# Binding the helical face of cingulin: questions and answers

The target is a protein labelled cingulin, from Streptococcus; the sequence shown may be only one domain of it.

Target sequence: MGKLDSNEDKLSNSKRDLEKLEDDYHHKTMAISNKFFELEDKRTEFETMLQETYEATSYNLRQDENINEESFMTMNHIIDAFQSDFDTEYTKEKRRLTALEEETNQKYSKKRQLLEEKIDHLMSERRDYGNPW

The site lies mostly on target helices. Its nonpolar part includes F46, M49, A56, I78, A81, F82 and F86. Around these sit charged residues, among them the acids E38, E45, E52, D85 and E89 and the base K42. Polar T53, T57, N60 and S71 add places for hydrogen bonds and close packing.

The binder is a small protein of 69 residues. Two of its helices, joined by a loop around M31, lie against this site.

Starting binder sequence: MDDEEFKERVKSSMELLKLLEKIAKKQKKKMKTDKEKKILKLVVFFMLSRFKIMARFFADAEEEEKEDE

A model of the two together, with the target as the first chain:
């Protein structure tokens, strides 16, 4: 019941903590990766929608007897403004996700290092107890 | 398409629509003439028609434009 039994309990707990750390990190990185994919999907959907909108609006303007070249220029400026404003929001979100990923990786690296050092130390003590000579 | 996949697509489309509404409000503030405002409304109309729930969002967007703050 002495030091060897206590060491084995601590080692077992530390190995479970490492497994939990790995699982948590995997889930967090998968969640972030999914958010990157969702952002790219939104960008693709927006680009398709904007092109279709341009085509539909152009067709409608051509059918209007009172529409002139200034009307098409105004439409083009509006479409360009939607593109520019979307690009701003896209870039902002992409930067936020990148920063979150970097923070997640840094926190994981620190926690893993400390836990691995603890496990290595307990493994060394166990060898000493199992072979006192 | 199962129910969970459908719900996720609806959620994603609603998020894009909210962003488009925000952008449209910003563009409306830049419009000076009735002609510009008419063309903006036409652009937004075709943009929203893609989402098949256009009537509700179009009505809600117009109310929010009047209460702009």
């Amino acid at each position: 019941m002495g030091k060897l039994d206590s060491n084995e309990d601590k080692l077992s707990n530390s190995k479970r903590d490492l497994e939990k750390l790995e699982d948590d990190y995997h889930h967090k990185t998968m969640a972030i990766s999914n958010k990157f994919f969702e952002l790219e999907d939104k960008r693709t959907e927006f680009e398709t929608m904007l092109q279709e909108t341009y085509e539909a609006t152009s067709y409608n303007l051509r059918q209007d007897e009172n529409i002139n070249e200034e009307s098409f220029m105004t439409m083009n400026h509006i479409i360009d403004a939607f593109q520019s404003d979307f690009d701003t929001e896209y870039t902002k979100e992409k930067r936020r996700l990148t920063a979150l990923e970097e923070e997640t990786n840094q926190k994981y690296s620190k926690k893993r290092q400390l836990l691995e050092e603890k496990i290595d130390h307990l493994m060394s003590e166990r060898r000493d107890y199992g072979n006192p000579w | 398409m199962d129910d969970e996949e459908f719900k996720e697509r609806v959620k994603s489309s609603m998020e894009l629509l909210k962003l488009l509404e925000k952008i449209a409000k910003k563009q409306k503030k830049k419009m000076k003439t009735d002609k510009e405002k008419k063309i903006l409304k036409l652009v937004v109309f075709f943009m929203l028609s893609r989402f098949k729930i256009m009537a509700r969002f179009f009505a809600d967007a117009e109310e929010e434009e009047k209460e702009d703050e």

Every structure and every binding outcome here is a computer estimate derived from predicted interfaces; nothing has been measured in the laboratory. Each candidate below alters the incumbent, meaning the best design so far, and replaces it only if it is predicted to bind better.

## Helix 2: the patch around T57 and N60

Could you possibly give me your verdict on a candidate with three mutations, L to I at position 42, F to N at position 46 and F to M at position 51: a help, a hindrance, or neither for binding the target?

Result: Neither, really; predicted binding is about the same, and the incumbent stays. Binder F46 packs against target T53, A56, T57 and N60, while N46 keeps only A56 and forms hydrogen bonds to T57 and N60. I42 keeps N60 but loses T57, and M51 touches E45 and M49 only lightly. The new hydrogen bonds may offset the lost packing, but the mutations are not separated here.

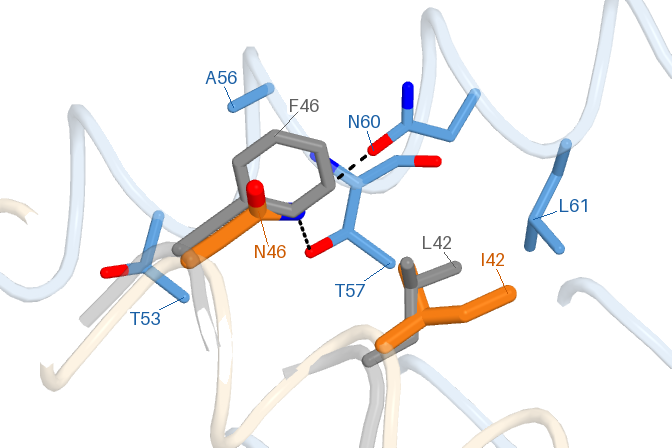
Old side chains in gray and new ones in orange for F46N and L42I, with target residues T53, A56, T57, N60 and L61 in blue. Dashes in these pictures mark polar contacts in a single prediction; the text goes by what most predictions agree on, which may be fewer bonds.

Characterise the predicted binding outcome of L to I at position 42, made alone.

Result: Unchanged binding, as far as the prediction can tell, so L42 remains. Both L42 and I42 pack on target T57 and N60. The two side chains are similar in size and equally nonpolar, which probably explains why little changes.

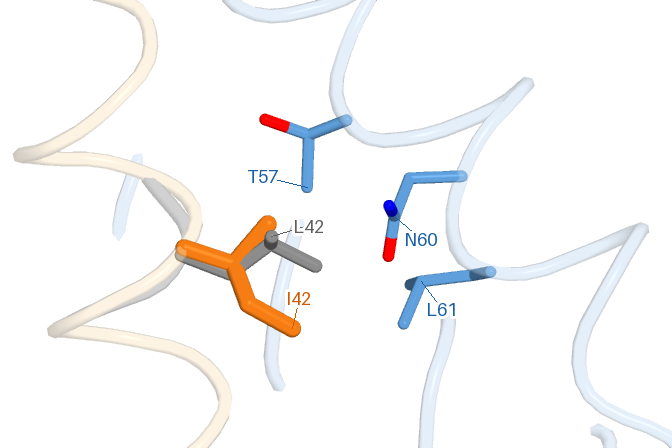
Close-up of L42I beside target residues T57, N60 and L61.

## Helix 1: the face between K42 and E89

Does E to Y at position 15 give this binder better predicted affinity for the target than the incumbent has?

Result: No, poorer predicted affinity, and the mutation is dropped. Binder E15 packs on target K42 and pairs its negative charge with the lysine's positive one. Y15 loses that salt bridge and only grazes E89, and binder L20 no longer packs on F46. A likely reason is that the large aromatic ring finds no good packing here to repay the lost contacts.

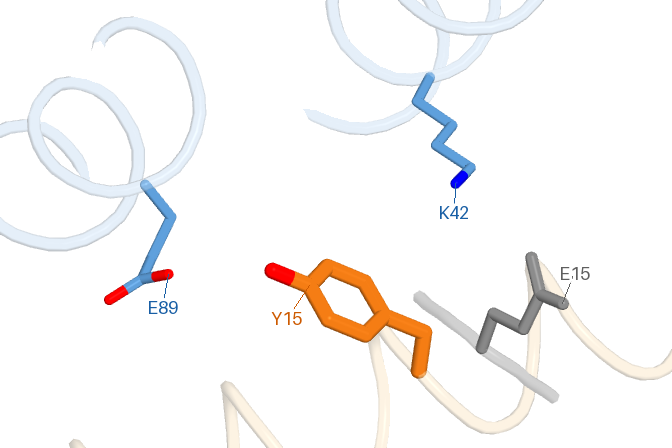
Close-up of E15Y with target residues K42 and E89.

If L to A at position 16, K to M at position 22 and V to N at position 44 were made together, would predicted binding to the target suffer?

Result: Yes, binding would be expected to suffer badly, and the incumbent is kept. In the incumbent, L16 packs on target E45, K22 forms a salt bridge with E89, and V44 lies only lightly against F82. The candidate's predicted complex is too uncertain to give reliable new contacts for any of the three. Losing leucine bulk and a charge pair could both matter, but this candidate cannot say which does.

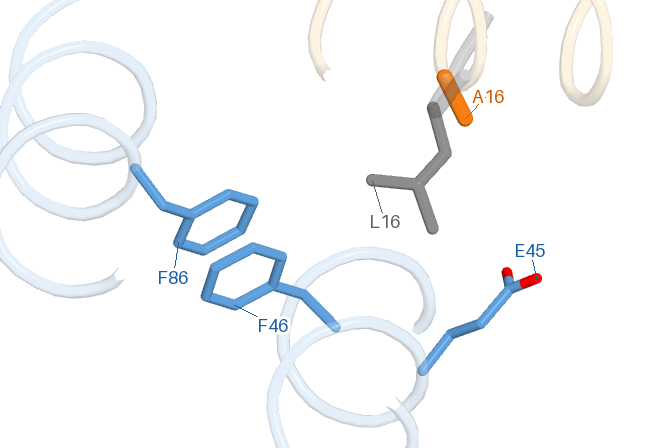
Close-up of L16A with target residues E45, F46 and F86.

I'm curious, and would appreciate your insight, about whether E to I at position 15, A to G at position 24 and L to Y at position 40 together leave the target bound more firmly than the incumbent does.

Result: No, just as firmly, by the prediction, and none of the three is carried forward. I15 gives up the salt bridge and keeps only a slight touch on target K42. G24, like A24, sits loosely near F82. Y40 keeps the packing of L40 on I78 and adds F82, while binder E36 loses its packing on T74. The wider reach of the tyrosine may compensate for losses elsewhere, though the combination leaves that open.

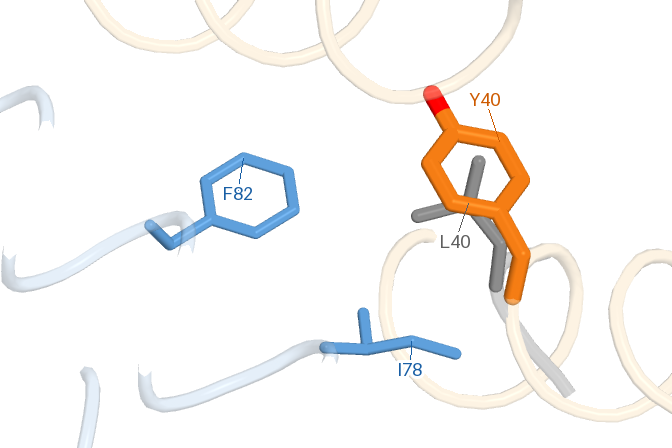
Close-up of L40Y with target residues I78 and F82.

## Helix 2: the centre, around I78

Evaluate how V to M at position 43 is predicted to affect this binder compared with the incumbent.

Result: It probably outperforms the reference, so M43 is carried forward in the new incumbent. V43 packs only on target I78; M43 reaches T53, T57, M75, I78 and I79. Some neighbouring contacts go: binder M31 loses I78, I39 loses M75, and L42 loses T57. The longer nonpolar side chain probably fills this part of the site better, outweighing those losses.

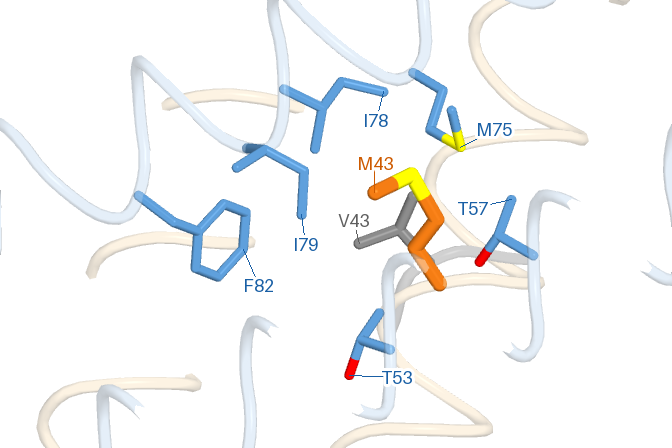
Close-up of V43M with target residues T53, T57, M75, I78, I79 and F82.

## Helix 1: from E45 to D85

Could you possibly give me your verdict on L to A at position 16, now made alone: a help, a hindrance, or neither for binding the target?

Result: A hindrance, and a large one by prediction; L16 stays. L16 packs on target E45, whereas A16 has no steady contact with the target. Binder L20 also loses F46 and F51 loses E45, though I39 gains packing on I78. Cutting a large nonpolar side chain down to alanine probably leaves a gap. Since this mutation is costly by itself, it could account for much of the earlier drop in the candidate that also changed positions 22 and 44.

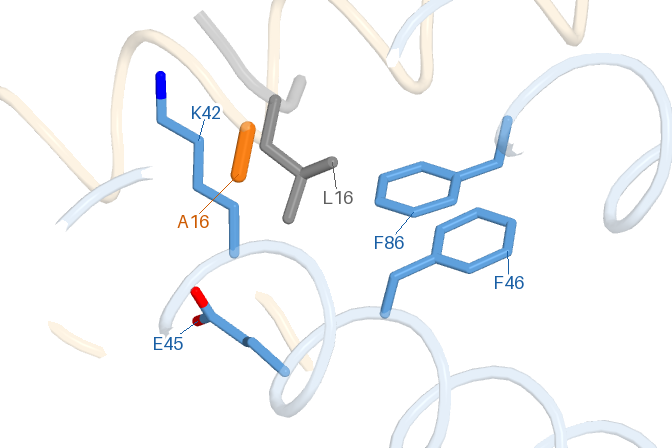
Close-up of L16A with target residues K42, E45, F46 and F86.

Characterise the predicted binding outcome of I to T at position 23.

Result: Improved binding is predicted, and T23 joins M43 in the new incumbent. I23 packs on target F82 and D85. T23 keeps both, adds A81, and forms a hydrogen bond to D85. Binder M31 regains I78, while L16 loses E45, L20 loses F46 and Q27 loses F82. Threonine probably suits this spot because it offers a polar group to the acidic D85 and is still able to pack against F82.

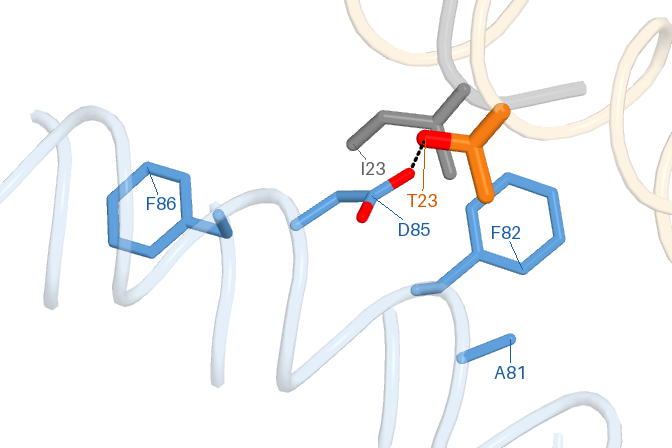
Close-up of I23T with target residues A81, F82, D85 and F86.

Does L to F at position 20 give this binder better predicted affinity for the target than the incumbent has?

Result: No, poorer predicted affinity, so L20 is retained. L20 packs on target M49 and F82; F20 keeps both and adds F46. The contacts do not explain the loss, since on paper they grow. One possibility is that the bulkier ring fits awkwardly in a place that a leucine fills well.

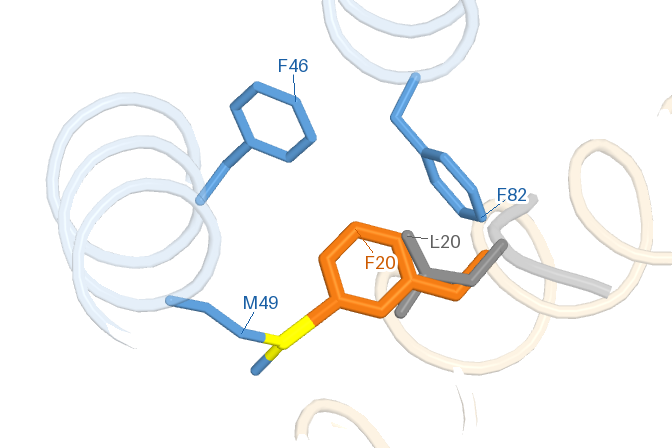
Close-up of L20F with target residues F46, M49 and F82.

## Helix 2: the patch from T53 to N60

If L to F at position 42 were made, would predicted binding to the target suffer?

Result: No, it would be expected to hold steady, and L42 stays. L42 packs on target N60, while F42 also covers A56 and T57. Around it, binder F46 gains E52 but loses T57, K35 loses its hydrogen bond to N68, and R50 loses T48. The larger ring's extra packing is probably balanced by these losses.

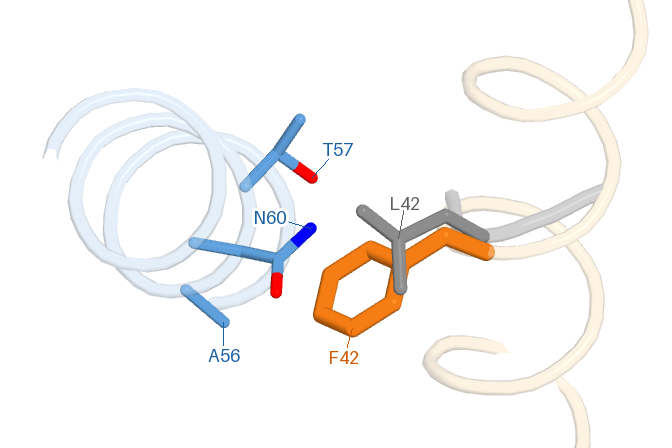
Close-up of L42F with target residues A56, T57 and N60.

I'm curious, and would appreciate your insight, about whether F to L at position 46 leaves the target bound more firmly than the incumbent does.

Result: No, just as firmly, according to the prediction, and F46 is kept. F46 packs on target T53, A56 and T57; the smaller L46 keeps only A56, and binder K35 loses its hydrogen bond to N68. Fewer contacts with no predicted penalty suggest that this position does not depend strongly on an aromatic ring.

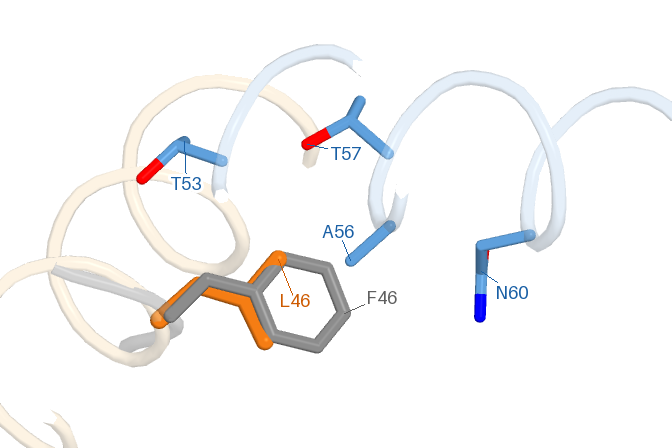
Close-up of F46L with target residues T53, A56, T57 and N60.

## Helix 1: beside A81, and the outer surface

Evaluate how Q to E at position 27 is predicted to affect this binder compared with the incumbent.

Result: It probably matches the reference, and Q27 remains. Both side chains pack on target A81. E27 adds a hydrogen bond to H77, while binder K35 loses its own to N68. A gain and a loss of similar kind may cancel out.

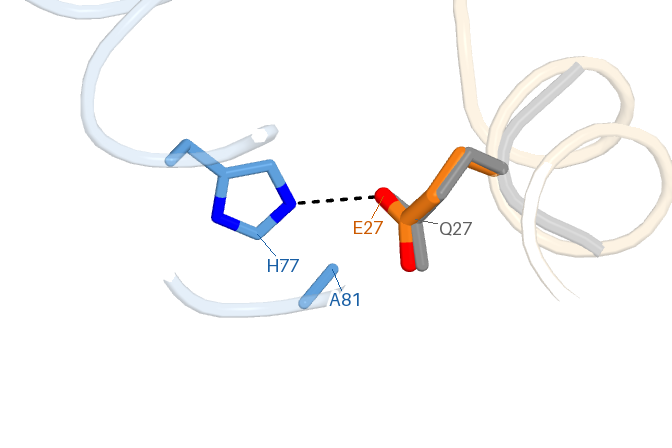
Close-up of Q27E with target residues H77 and A81.

Could you possibly give me your verdict on K to E at position 18: a help, a hindrance, or neither for binding the target?

Result: Neither, really, on the prediction, and K18 is left in place. Neither K18 nor E18 makes a steady contact with the target. Even a reversal of charge seems to matter little where the side chain has no close partner.

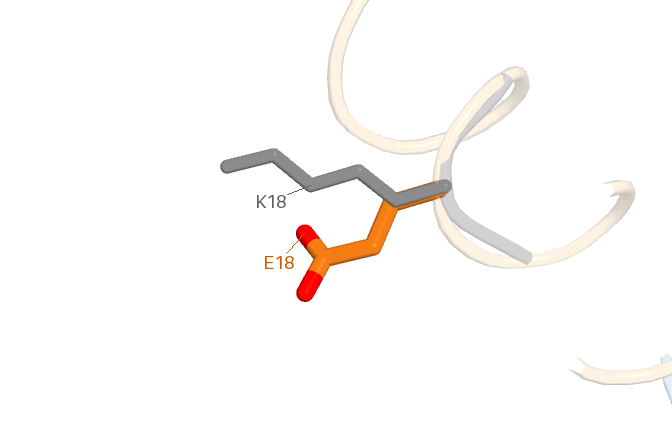
Close-up of K18E, with no target residue close enough to be drawn.

## Both helices: from E38 to N60

Characterise the predicted binding outcome of E to S at position 8, L to I at position 20 and R to Y at position 50, made together.

Result: Improved binding is predicted, and all three mutations are carried forward. E8 sits near target E38, where like charges repel; S8 instead forms a hydrogen bond to E38. I20 keeps the packing of L20 on M49 and F82. R50 packs on T48 and M49 and has a salt bridge with E52; Y50 gives up that charge pair but packs on E45, T48, M49 and E52. Elsewhere, binder L16 gains K42 and F46, and L19 gains F46 but loses E89. Relief of repulsion and broader aromatic packing are both plausible reasons, but the gain belongs to the set, not to any one mutation.

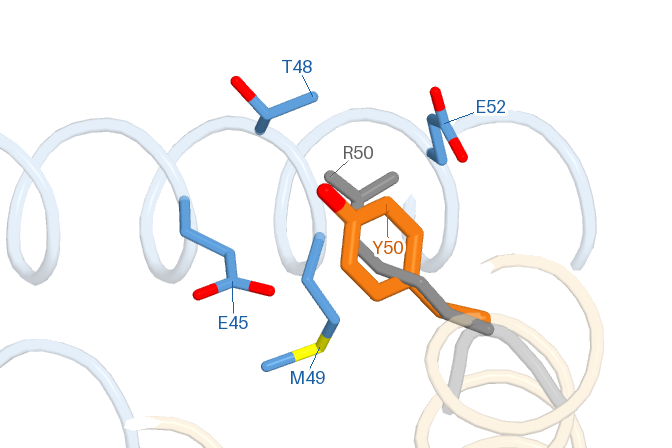
Close-up of R50Y with target residues E45, T48, M49 and E52.

Does the combination of S to T at position 12, E to K at position 21 and L to F at position 42 give this binder better predicted affinity for the target than the incumbent has?

Result: No, about equal predicted affinity, and the incumbent stands. S12 only brushes target K42 and E45, while T12 packs on K42. Neither E21 nor K21 has a steady target contact. F42 extends the N60 packing of L42 to A56 and T57. Against this, binder S8 loses its hydrogen bond to E38, F46 swaps T57 for E52, and Y50 loses E45. The added packing is probably offset by those losses.

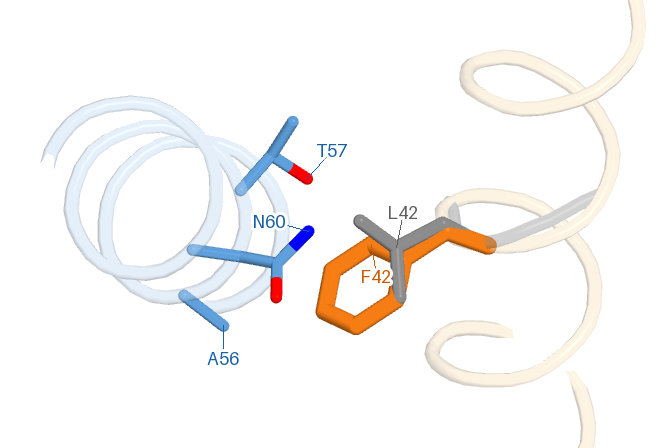
Close-up of L42F with target residues A56, T57 and N60.

## Helix 1: beside F82 and K42

If A to G at position 24 were made, would predicted binding to the target suffer?

Result: No, it would be expected to hold steady, and A24 stays. Both residues make only slight contact with target F82. The mutation removes one small methyl group, so there is probably little packing to lose.

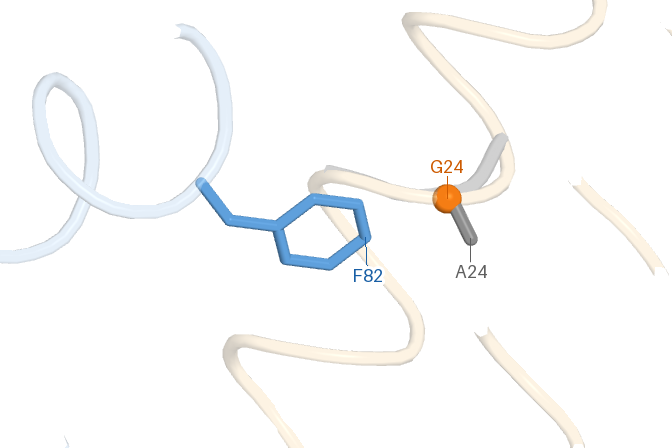
Close-up of A24G with target residue F82.

I'm curious, and would appreciate your insight, about whether E to D at position 15 leaves the target bound more firmly than the incumbent does.

Result: No, just as firmly, by the prediction, and E15 is kept. Both acids form a salt bridge with target K42. Keeping the negative charge probably matters more here than the small difference in length.

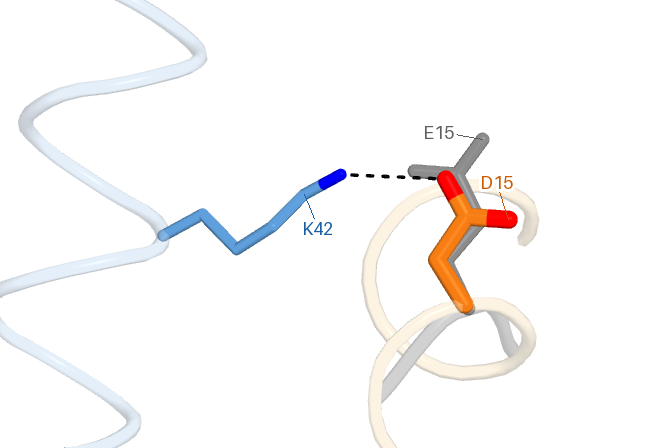
Close-up of E15D with target residue K42.

## The final design

The best design is the incumbent that carries S8, I20, T23, M43 and Y50. It is predicted to bind far better than the starting binder.

Final binder sequence: MDDEEFKSRVKSSMELLKLIEKTAKKQKKKMKTDKEKKILKLMVFFMLSYFKIMARFFADAEEEEKEDE

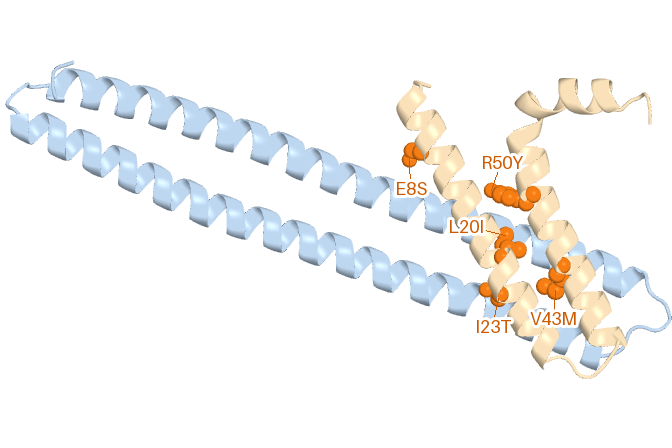
The whole final complex, with the target in pale blue, the binder in pale orange, and the side chains that differ from the start as orange spheres.

## What this target wants from a binder

The predictions favor a binder with a well-filled nonpolar core and polar or charged groups matched to the residues at its edges.

On helix 1, position 16 is the clearest requirement. It wants a large nonpolar side chain such as leucine, which in the final design packs among K42, E45, F46 and F86; alanine is to be avoided. Position 20 favors leucine or isoleucine against M49 and F82, and phenylalanine is predicted to be worse, although isoleucine was tried only alongside other mutations. Position 23 favors threonine, which can both pack on F82 and hydrogen-bond to D85.

Position 15 suits an acid facing K42, with aspartate and glutamate equivalent. Tyrosine is best avoided there; isoleucine appeared tolerable, but only in a combination. At position 8, near E38, serine looks preferable to another acid, though its share of the gain is unproven.

On helix 2, position 43 favors a long, nonpolar methionine reaching from T53 to I79. Position 50 appears to welcome tyrosine across E45, T48, M49 and E52, again with the doubt that comes from a combined change. Positions 42 and 46 are more forgiving: leucine, isoleucine and phenylalanine look equivalent at 42, as do phenylalanine and leucine at 46.

Changes at positions 18 and 24, where contact is slight or absent, are predicted to matter little. More contacts do not guarantee a better prediction either, as phenylalanine at position 20 shows. The predictions favor filling the core with side chains that fit, then matching charge and polarity around it.